# Design review: a nanobody against the ribosomal N-acetyltransferase YdaF

Target, YdaF: MEPTTLTTRRLLLRPFGPQDTYKVHAACQDPDIQRWTVIPSPYRLTDAELFIAKLAPAGWRDDSAYSFALVLPETGTLVGALSIDRRSRPGTYEVGYWSTKEHRGRGYVTEAVLGSARWAFSALRADRLEWRAEIGNLASRAVALRAGFRLEGDQRSGLLNKGVRRDAWTAALLPSDLGLPGAHPYLPERHAERPGTAPDSVR

Starting nanobody: DVQLVESGGGLVQPGGSLRLSCAASESGYFKKIAAWYRQGPGEQRELVAVITTGNTGVYADSVKGRFTISRDNAKNMVYLLMSNLRPEDTAVYYCNRYGDGPWGQGTQVTVSS

Predicted starting complex, target first:
Amino acid sequence: MEPTTLTTRRLLLRPFGPQDTYKVHAACQDPDIQRWTVIPSPYRLTDAELFIAKLAPAGWRDDSAYSFALVLPETGTLVGALSIDRRSRPGTYEVGYWSTKEHRGRGYVTEAVLGSARWAFSALRADRLEWRAEIGNLASRAVALRAGFRLEGDQRSGLLNKGVRRDAWTAALLPSDLGLPGAHPYLPERHAERPGTAPDSVR
Amino acid sequence: DVQLVESGGGLVQPGGSLRLSCAASESGYFKKIAAWYRQGPGEQRELVAVITTGNTGVYADSVKGRFTISRDNAKNMVYLLMSNLRPEDTAVYYCNRYGDGPWGQGTQVTVSS
Repeated sequence: MEPTTLTTRRLLLRPFGPQDTYKVHAACQDPDIQRWTVIPSPYRLTDAELFIAKLAPAGWRDDSAYSFALVLPETGTLVGALSIDRRSRPGTYEVGYWSTKEHRGRGYVTEAVLGSARWAFSALRADRLEWRAEIGNLASRAVALRAGFRLEGDQRSGLLNKGVRRDAWTAALLPSDLGLPGAHPYLPERHAERPGTAPDSVR
Repeated sequence: DVQLVESGGGLVQPGGSLRLSCAASESGYFKKIAAWYRQGPGEQRELVAVITTGNTGVYADSVKGRFTISRDNAKNMVYLLMSNLRPEDTAVYYCNRYGDGPWGQGTQVTVSS
């Protein structure tokens, strides 16, 4: 897909470019970003250069990952990053994000998640947008819940990050959660059974 | 715990070629994204190649045009074909997923005359 730009109330969600290299390198020196995300640790300038010049453009071109720089349009200030990553199951994508330390607590990432989700449900015809975070990543969970993600459970040993197995929260967002039409017919599970009804007696 | 086993390293003359292999104990471990890293003497571990979920190879500038990453999902293997090797390619090479662990023992590549 050709790289695209999205606009929200306060943000421009645009493809990464060369102007972002030093800003991304500086932001990713934050121990919390390194601790809670799968970015390299230590995060080197060569990591930012490879990501911006090669990995992010390749992800757009091969439809494997759609990475956005989150910027304030008035100043060009980088406030975070967001990706929509394709999963192997058809129509399924996963959102990942981080915010710069200086711009946390302003609702920027929540706004970006909602804007990118609406885009994914329309332009990508996504059926399901997933979110996962290591248990204890309260900031990421707060963003997901404010964006309307519904928790689906805990995955014991659900993540591997920097050589360590971690438990993960999982959640999902559907087009119907945002009042949008689905790309395919959706038949949610109906509670046809009552307490005392044998569950294997139907099909 | 996933176990990663790197192999195919050795001593080679400048301009030579090697093919590194990596096996993961967990099926599908490299199905999405896979990477090769290296660590030279006294240096920090650095990313040298990534293969995307879309099977696009992406390379550090220091190895571009000389190295090729590939994988075989049926065998749960990732490979690094190294050609036109230089003394500065001397390092222990590691496979993994991008920005992830665990780490294997690595495979030593030594390029010397």

The site on YdaF included a helical stretch from Asp47 to Asp62, a loop around Pro40, and the segment from Leu160 to Arg165. Residues are numbered sequentially along each chain, not by an antibody scheme. All structures and binding effects here were computed, not measured, and may be mistaken.

At the start, the binder's Leu47, Val50 and Val58 covered the target's Leu50 and Leu55, while its Tyr98 lay against Pro40 and Leu55. The binder's Thr52 and Thr56 hydrogen-bonded to target Asp62, and its Tyr59 backbone and Asp61 side chain engaged target Lys54. In CDR1, Tyr29 rested on target Leu160 and Glu26 formed a salt bridge with target Arg165.

## 1. D100M

For the D100M variant, predicted affinity declined sharply from the starting design. Asp100, in the binder's CDR3, had only grazed the target's Asn161, Lys162 and Gly163, and with methionine the complex could not be modelled reliably. Removing a negative charge near a lysine may have been costly even without close contact.

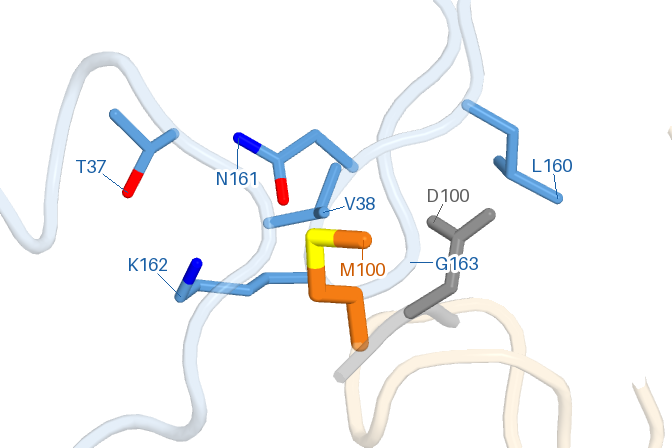
D100M laid onto the earlier design's pose near target Asn161, Lys162 and Gly163, with the old side chain gray, the new one orange and target residues blue. Throughout, dashed lines are the polar contacts of just the one model drawn; the discussion ignores those that don't recur across predictions.

## 2. T52V

T52V left the nanobody a much weaker predicted binder. Thr52, in CDR2, had hydrogen-bonded to target Asp62, whereas the variant had no dependable placement. Valine is about the size of threonine but has a methyl in place of the hydroxyl, so the lost hydrogen bond was the likely cause.

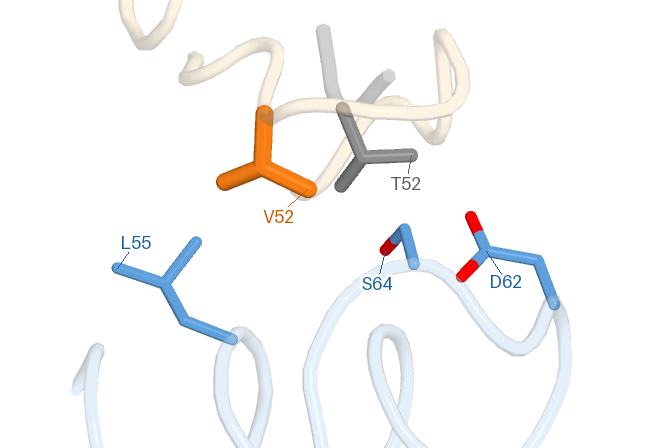
T52V beside target Leu55, Asp62 and Ser64.

## 3. F30L + N55D

With F30L + N55D, the binder was predicted to hold the target more firmly, and this design became the running best. Binder position 30, in CDR1, had no consistent target contact before or after, and position 55, in CDR2, only brushed target Asp62 either way. A hydrogen bond appeared elsewhere, between binder Gln44 and target Arg44, but neither mutation's own contacts explained the gain.

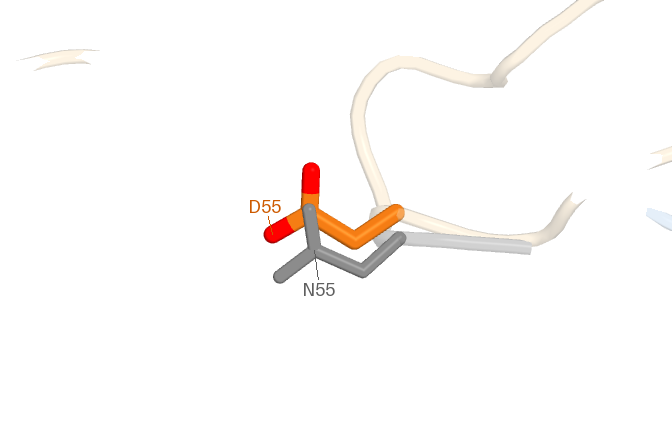
N55D, with no target residue close enough to be drawn.

## 4. E26S + G101E

The E26S + G101E variant was expected to lose affinity relative to the running best. Serine gave up the binder's Glu26 salt bridge to target Arg165 and made no lasting contact of its own. In CDR3, Glu101 pressed against target Lys162, which glycine had hardly reached. The lost charge pair, the added bulk or both could have been responsible.

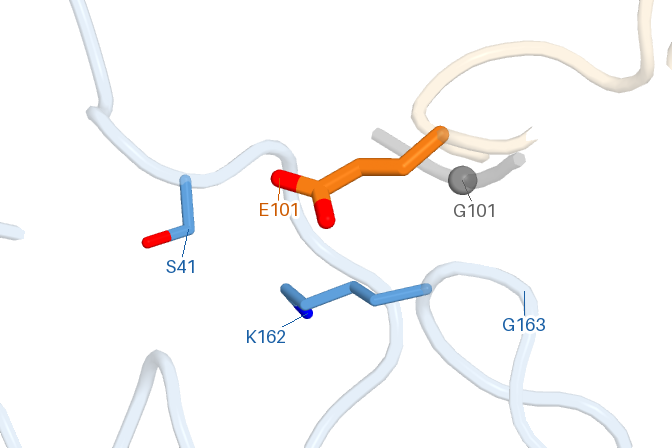
G101E near target Ser41, Lys162 and Gly163.

## 5. Y59F + D100W

The Y59F + D100W variant was predicted to be far less able to bind, and its position on the target was uncertain. Binder Tyr59 had bonded to target Lys54 through its backbone, which phenylalanine could in principle also do. Tryptophan, like methionine earlier, replaced the binder's acidic Asp100 with a hydrophobic group near target Lys162. That made D100W the more plausible cause, though it was not tested alone.

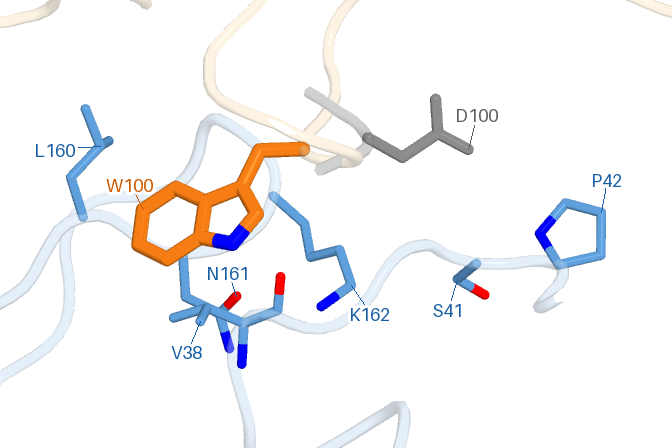
D100W near target Ser41, Asn161 and Lys162.

## 6. G54S + D55G

For the G54S + D55G variant, computed affinity fell steeply, and no trustworthy complex emerged. The binder's Gly54 had sat at the fringe of target Asp62, Ser64 and Arg86, with its Asp55 just reaching Asp62. Such faint contacts did not account for the drop. Glycine allows unusual backbone angles, so moving it may have reshaped CDR2.

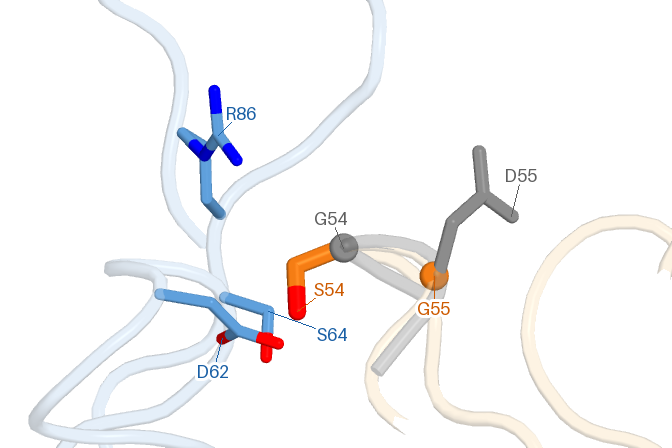
G54S + D55G laid onto the earlier design's pose near target Asp62, Ser64 and Arg86.

## 7. G99L

G99L left the nanobody a weaker binder in the prediction. Gly99, in CDR3, had skimmed the target's Val38 and Pro40. Leucine settled against Pro40, but binder Pro102 lost its contact with target Gly163. The larger side chain may have shifted the loop, costing more than the new hydrophobic contact returned.

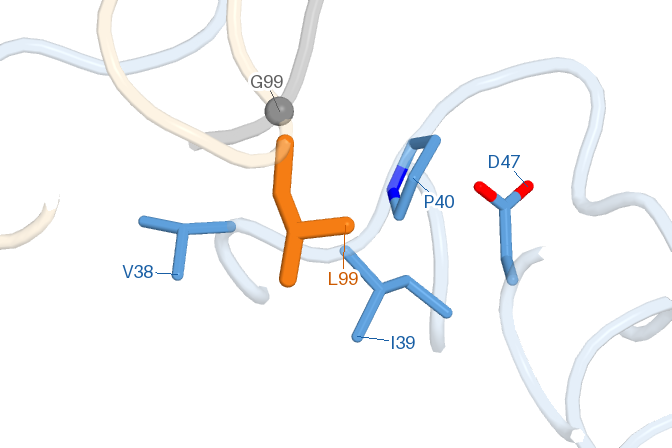
G99L beside target Val38, Ile39 and Pro40.

## 8. G99F + G101E

With G99F + G101E, the modelled binder held the target far less firmly. Its glycines had lightly touched the target, Gly99 at Val38 and Pro40 and Gly101 at Lys162 and Gly163. The variant could not be placed with confidence. Filling both positions may have crowded or stiffened CDR3, consistent with designs 4 and 7.

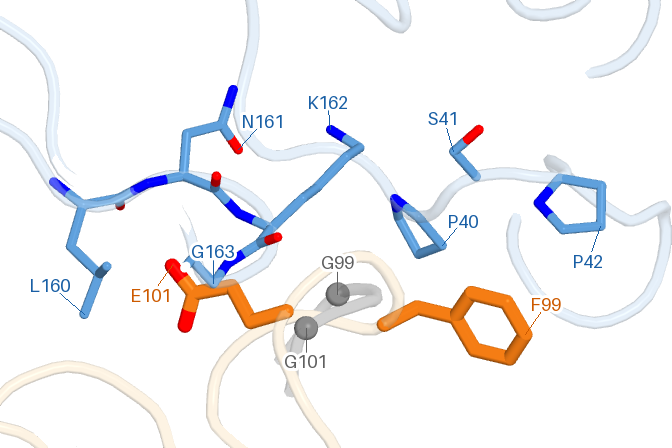
G99F + G101E laid onto the earlier design's pose near target Pro40, Lys162 and Gly163.

## 9. L30F + Y59D

The L30F + Y59D variant was predicted to gain a great deal of affinity and became the running best, retaining N55D. Binder position 30 returned to phenylalanine, still without a stable target contact. In CDR2, Asp59 kept the backbone hydrogen bond to target Lys54 and added a salt bridge to it. Offering that lysine another carboxylate, alongside binder Asp61, was the likeliest explanation, although the mutations were not separated.

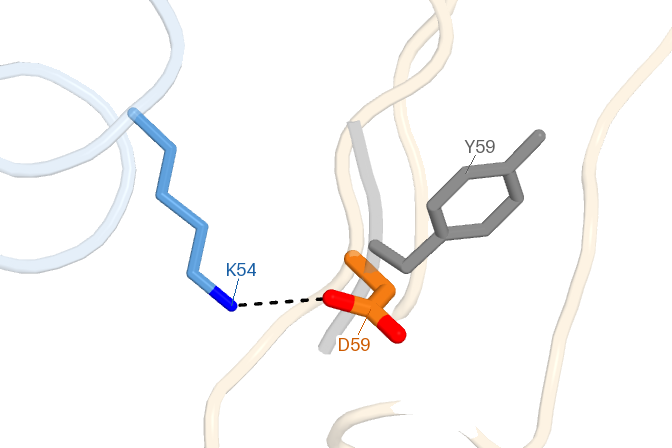
Y59D beside target Lys54.

## 10. Y98I + G101F

The Y98I + G101F variant was computed to be much less able to bind than the running best. Binder Tyr98 had spanned target Pro40 and Leu55, but the shorter isoleucine reached only Pro40. Binder Phe101 lay against target Lys162 and formed a backbone-to-backbone hydrogen bond with Gly163, whose backbone also bonded to binder Asp100. These additions apparently could not offset the lost reach at 98, the bulk at 101, or both.

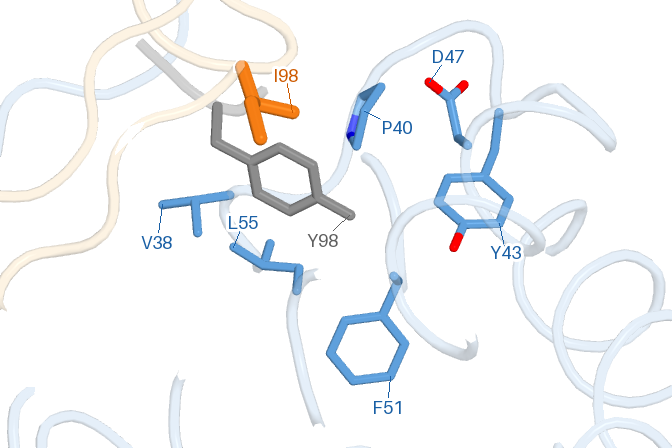
Y98I among target Pro40, Phe51 and Leu55.

## 11. D100E

For the D100E variant, predicted affinity improved, making it the running best. Binder Asp100 had only skirted target Pro40, Ser41 and Lys162. Glu100 rested against Lys162, and their backbones formed a hydrogen bond. Keeping the charge while adding a methylene probably suited this loop, where methionine had not.

Elsewhere, binder Thr52 gained contact with target Ala58, and binder Asp61 came near the like-charged target Glu49. The binder lost its Glu26 salt bridge to Arg165, its Val58 contact with Leu55 and its Arg97 hydrogen bond to the Leu160 backbone, so those appeared dispensable here.

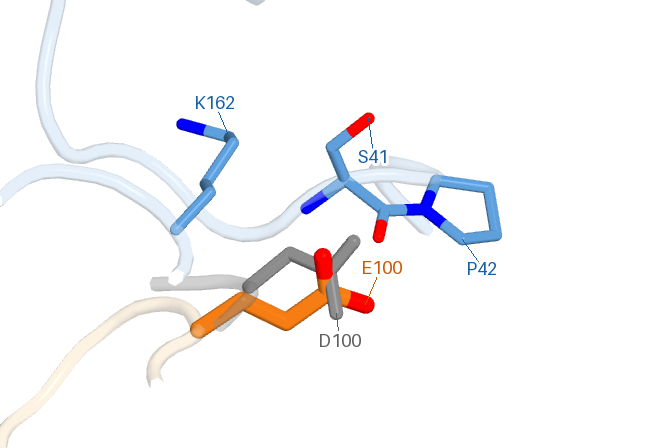
D100E near target Ser41, Pro42 and Lys162.

## 12. T52F + Y98L

T52F + Y98L left the nanobody a far weaker predicted binder, with no reliable binding arrangement. Binder Thr52 had touched target Ala58 and bonded to Asp62, and phenylalanine, like valine, lacks the hydroxyl for that bond. Leucine also removed the binder's Tyr98 ring from between target Pro40 and Leu55. Either change could have been enough.

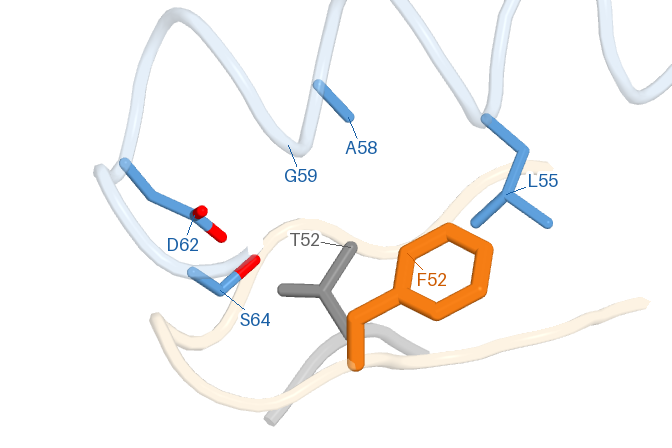
T52F laid onto the earlier design's pose near target Leu55, Ala58 and Asp62.

## 13. V58K + R97N

With V58K + R97N, the binder was expected to hold the target much less firmly, and the modelled complex was unreliable. Binder Val58 had leaned on target Lys54, so lysine there may have introduced repulsion. Arg97, in CDR3, had made only marginal contact with target Leu160, but its replacement could also have contributed.

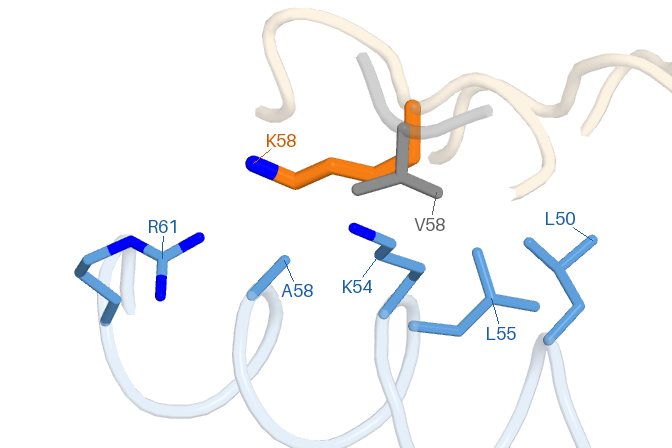
V58K near target Leu50, Lys54 and Arg61.

## 14. G101A + P102I

The G101A + P102I variant was predicted to keep roughly the affinity of the running best and was not carried forward. Binder Ala101 met target Lys162 more closely than glycine had, and Ile102 kept proline's contact with Gly163 while adding Leu160.

Binder Val50 gained contact with target Leu50, as did binder Thr56 with Asp62, and binder Asp61 was no longer close to target Glu49. Binder Glu100 traded its backbone-to-backbone bond with Lys162 for another hydrogen bond to that residue's backbone. The extra contacts brought no clear benefit.

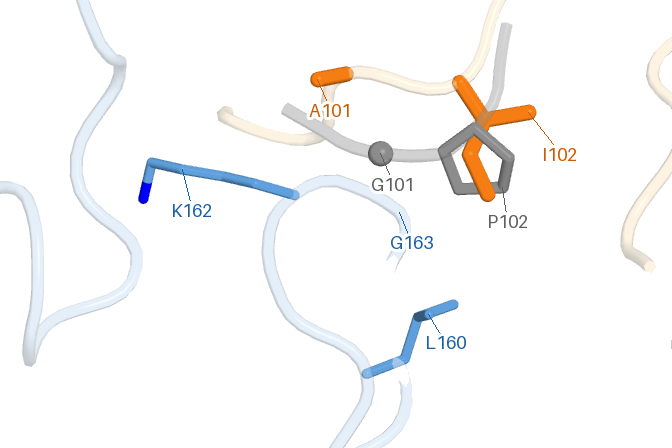
G101A + P102I beside target Leu160, Lys162 and Gly163.

## 15. V50I + G101Q

The V50I + G101Q variant was predicted to be far less able to bind, and its placement was unresolved. Binder Val50, in CDR2, had sat against target Leu55, where isoleucine's extra carbon may not have fitted. Glutamine again put a large side chain at binder position 101, near target Lys162 and Gly163. The two effects could not be told apart.

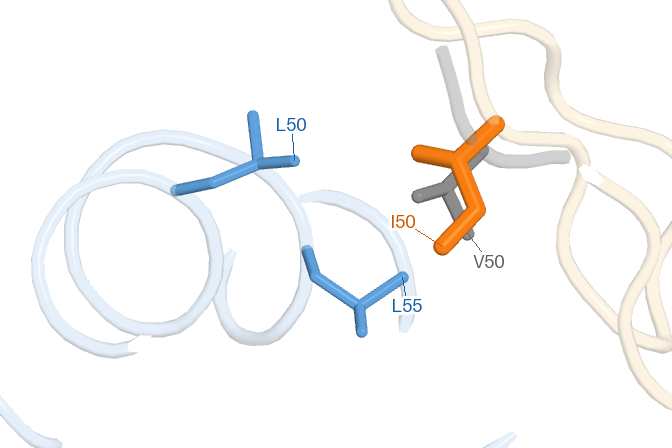
V50I beside target Leu50 and Leu55.

## The best design and what YdaF wants

Design 11 was the best overall, carrying N55D + Y59D + D100E, and was predicted to bind far better than the start, with a confidently modelled interface.

Final nanobody: DVQLVESGGGLVQPGGSLRLSCAASESGYFKKIAAWYRQGPGEQRELVAVITTGDTGVDADSVKGRFTISRDNAKNMVYLLMSNLRPEDTAVYYCNRYGEGPWGQGTQVTVSS

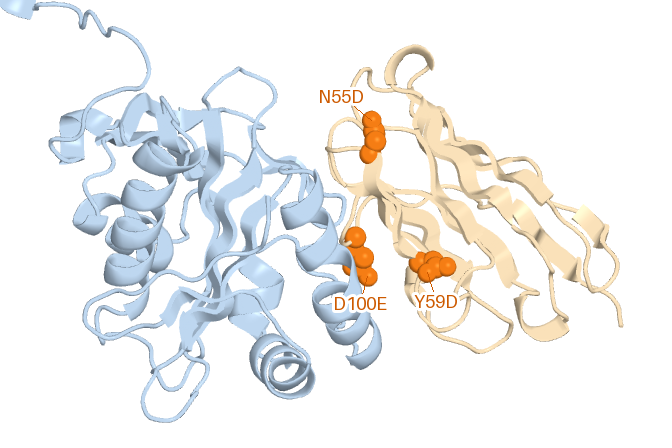
The whole final complex, with the target pale blue, the binder pale orange and side chains that differ from the start as orange spheres.

The predictions favored acidic binder residues near the target's lysines: Asp59 and Asp61 at Lys54, and Glu100 at Lys162. They also favored a small hydroxyl-bearing residue at binder position 52, which joined Thr56 in bonding to target Asp62. Hydrophobic contact came from binder Leu47 on Leu50, Val50 on Leu55, Tyr29 on Leu160, and Tyr98 across Pro40 and Leu55. Keeping that tyrosine looked prudent, though its replacements were only tested in pairs.

The predictions argued against hydrophobic residues at binder positions 52 and 100, and against bulk at 99. More tentatively, since these mutations never came alone, they disfavored replacing binder Gly54, enlarging Val50, placing a positive charge at 58, or going beyond alanine at 101. In CDR3, they favored keeping the residues on either side of Glu100 small, even where larger ones made more contact.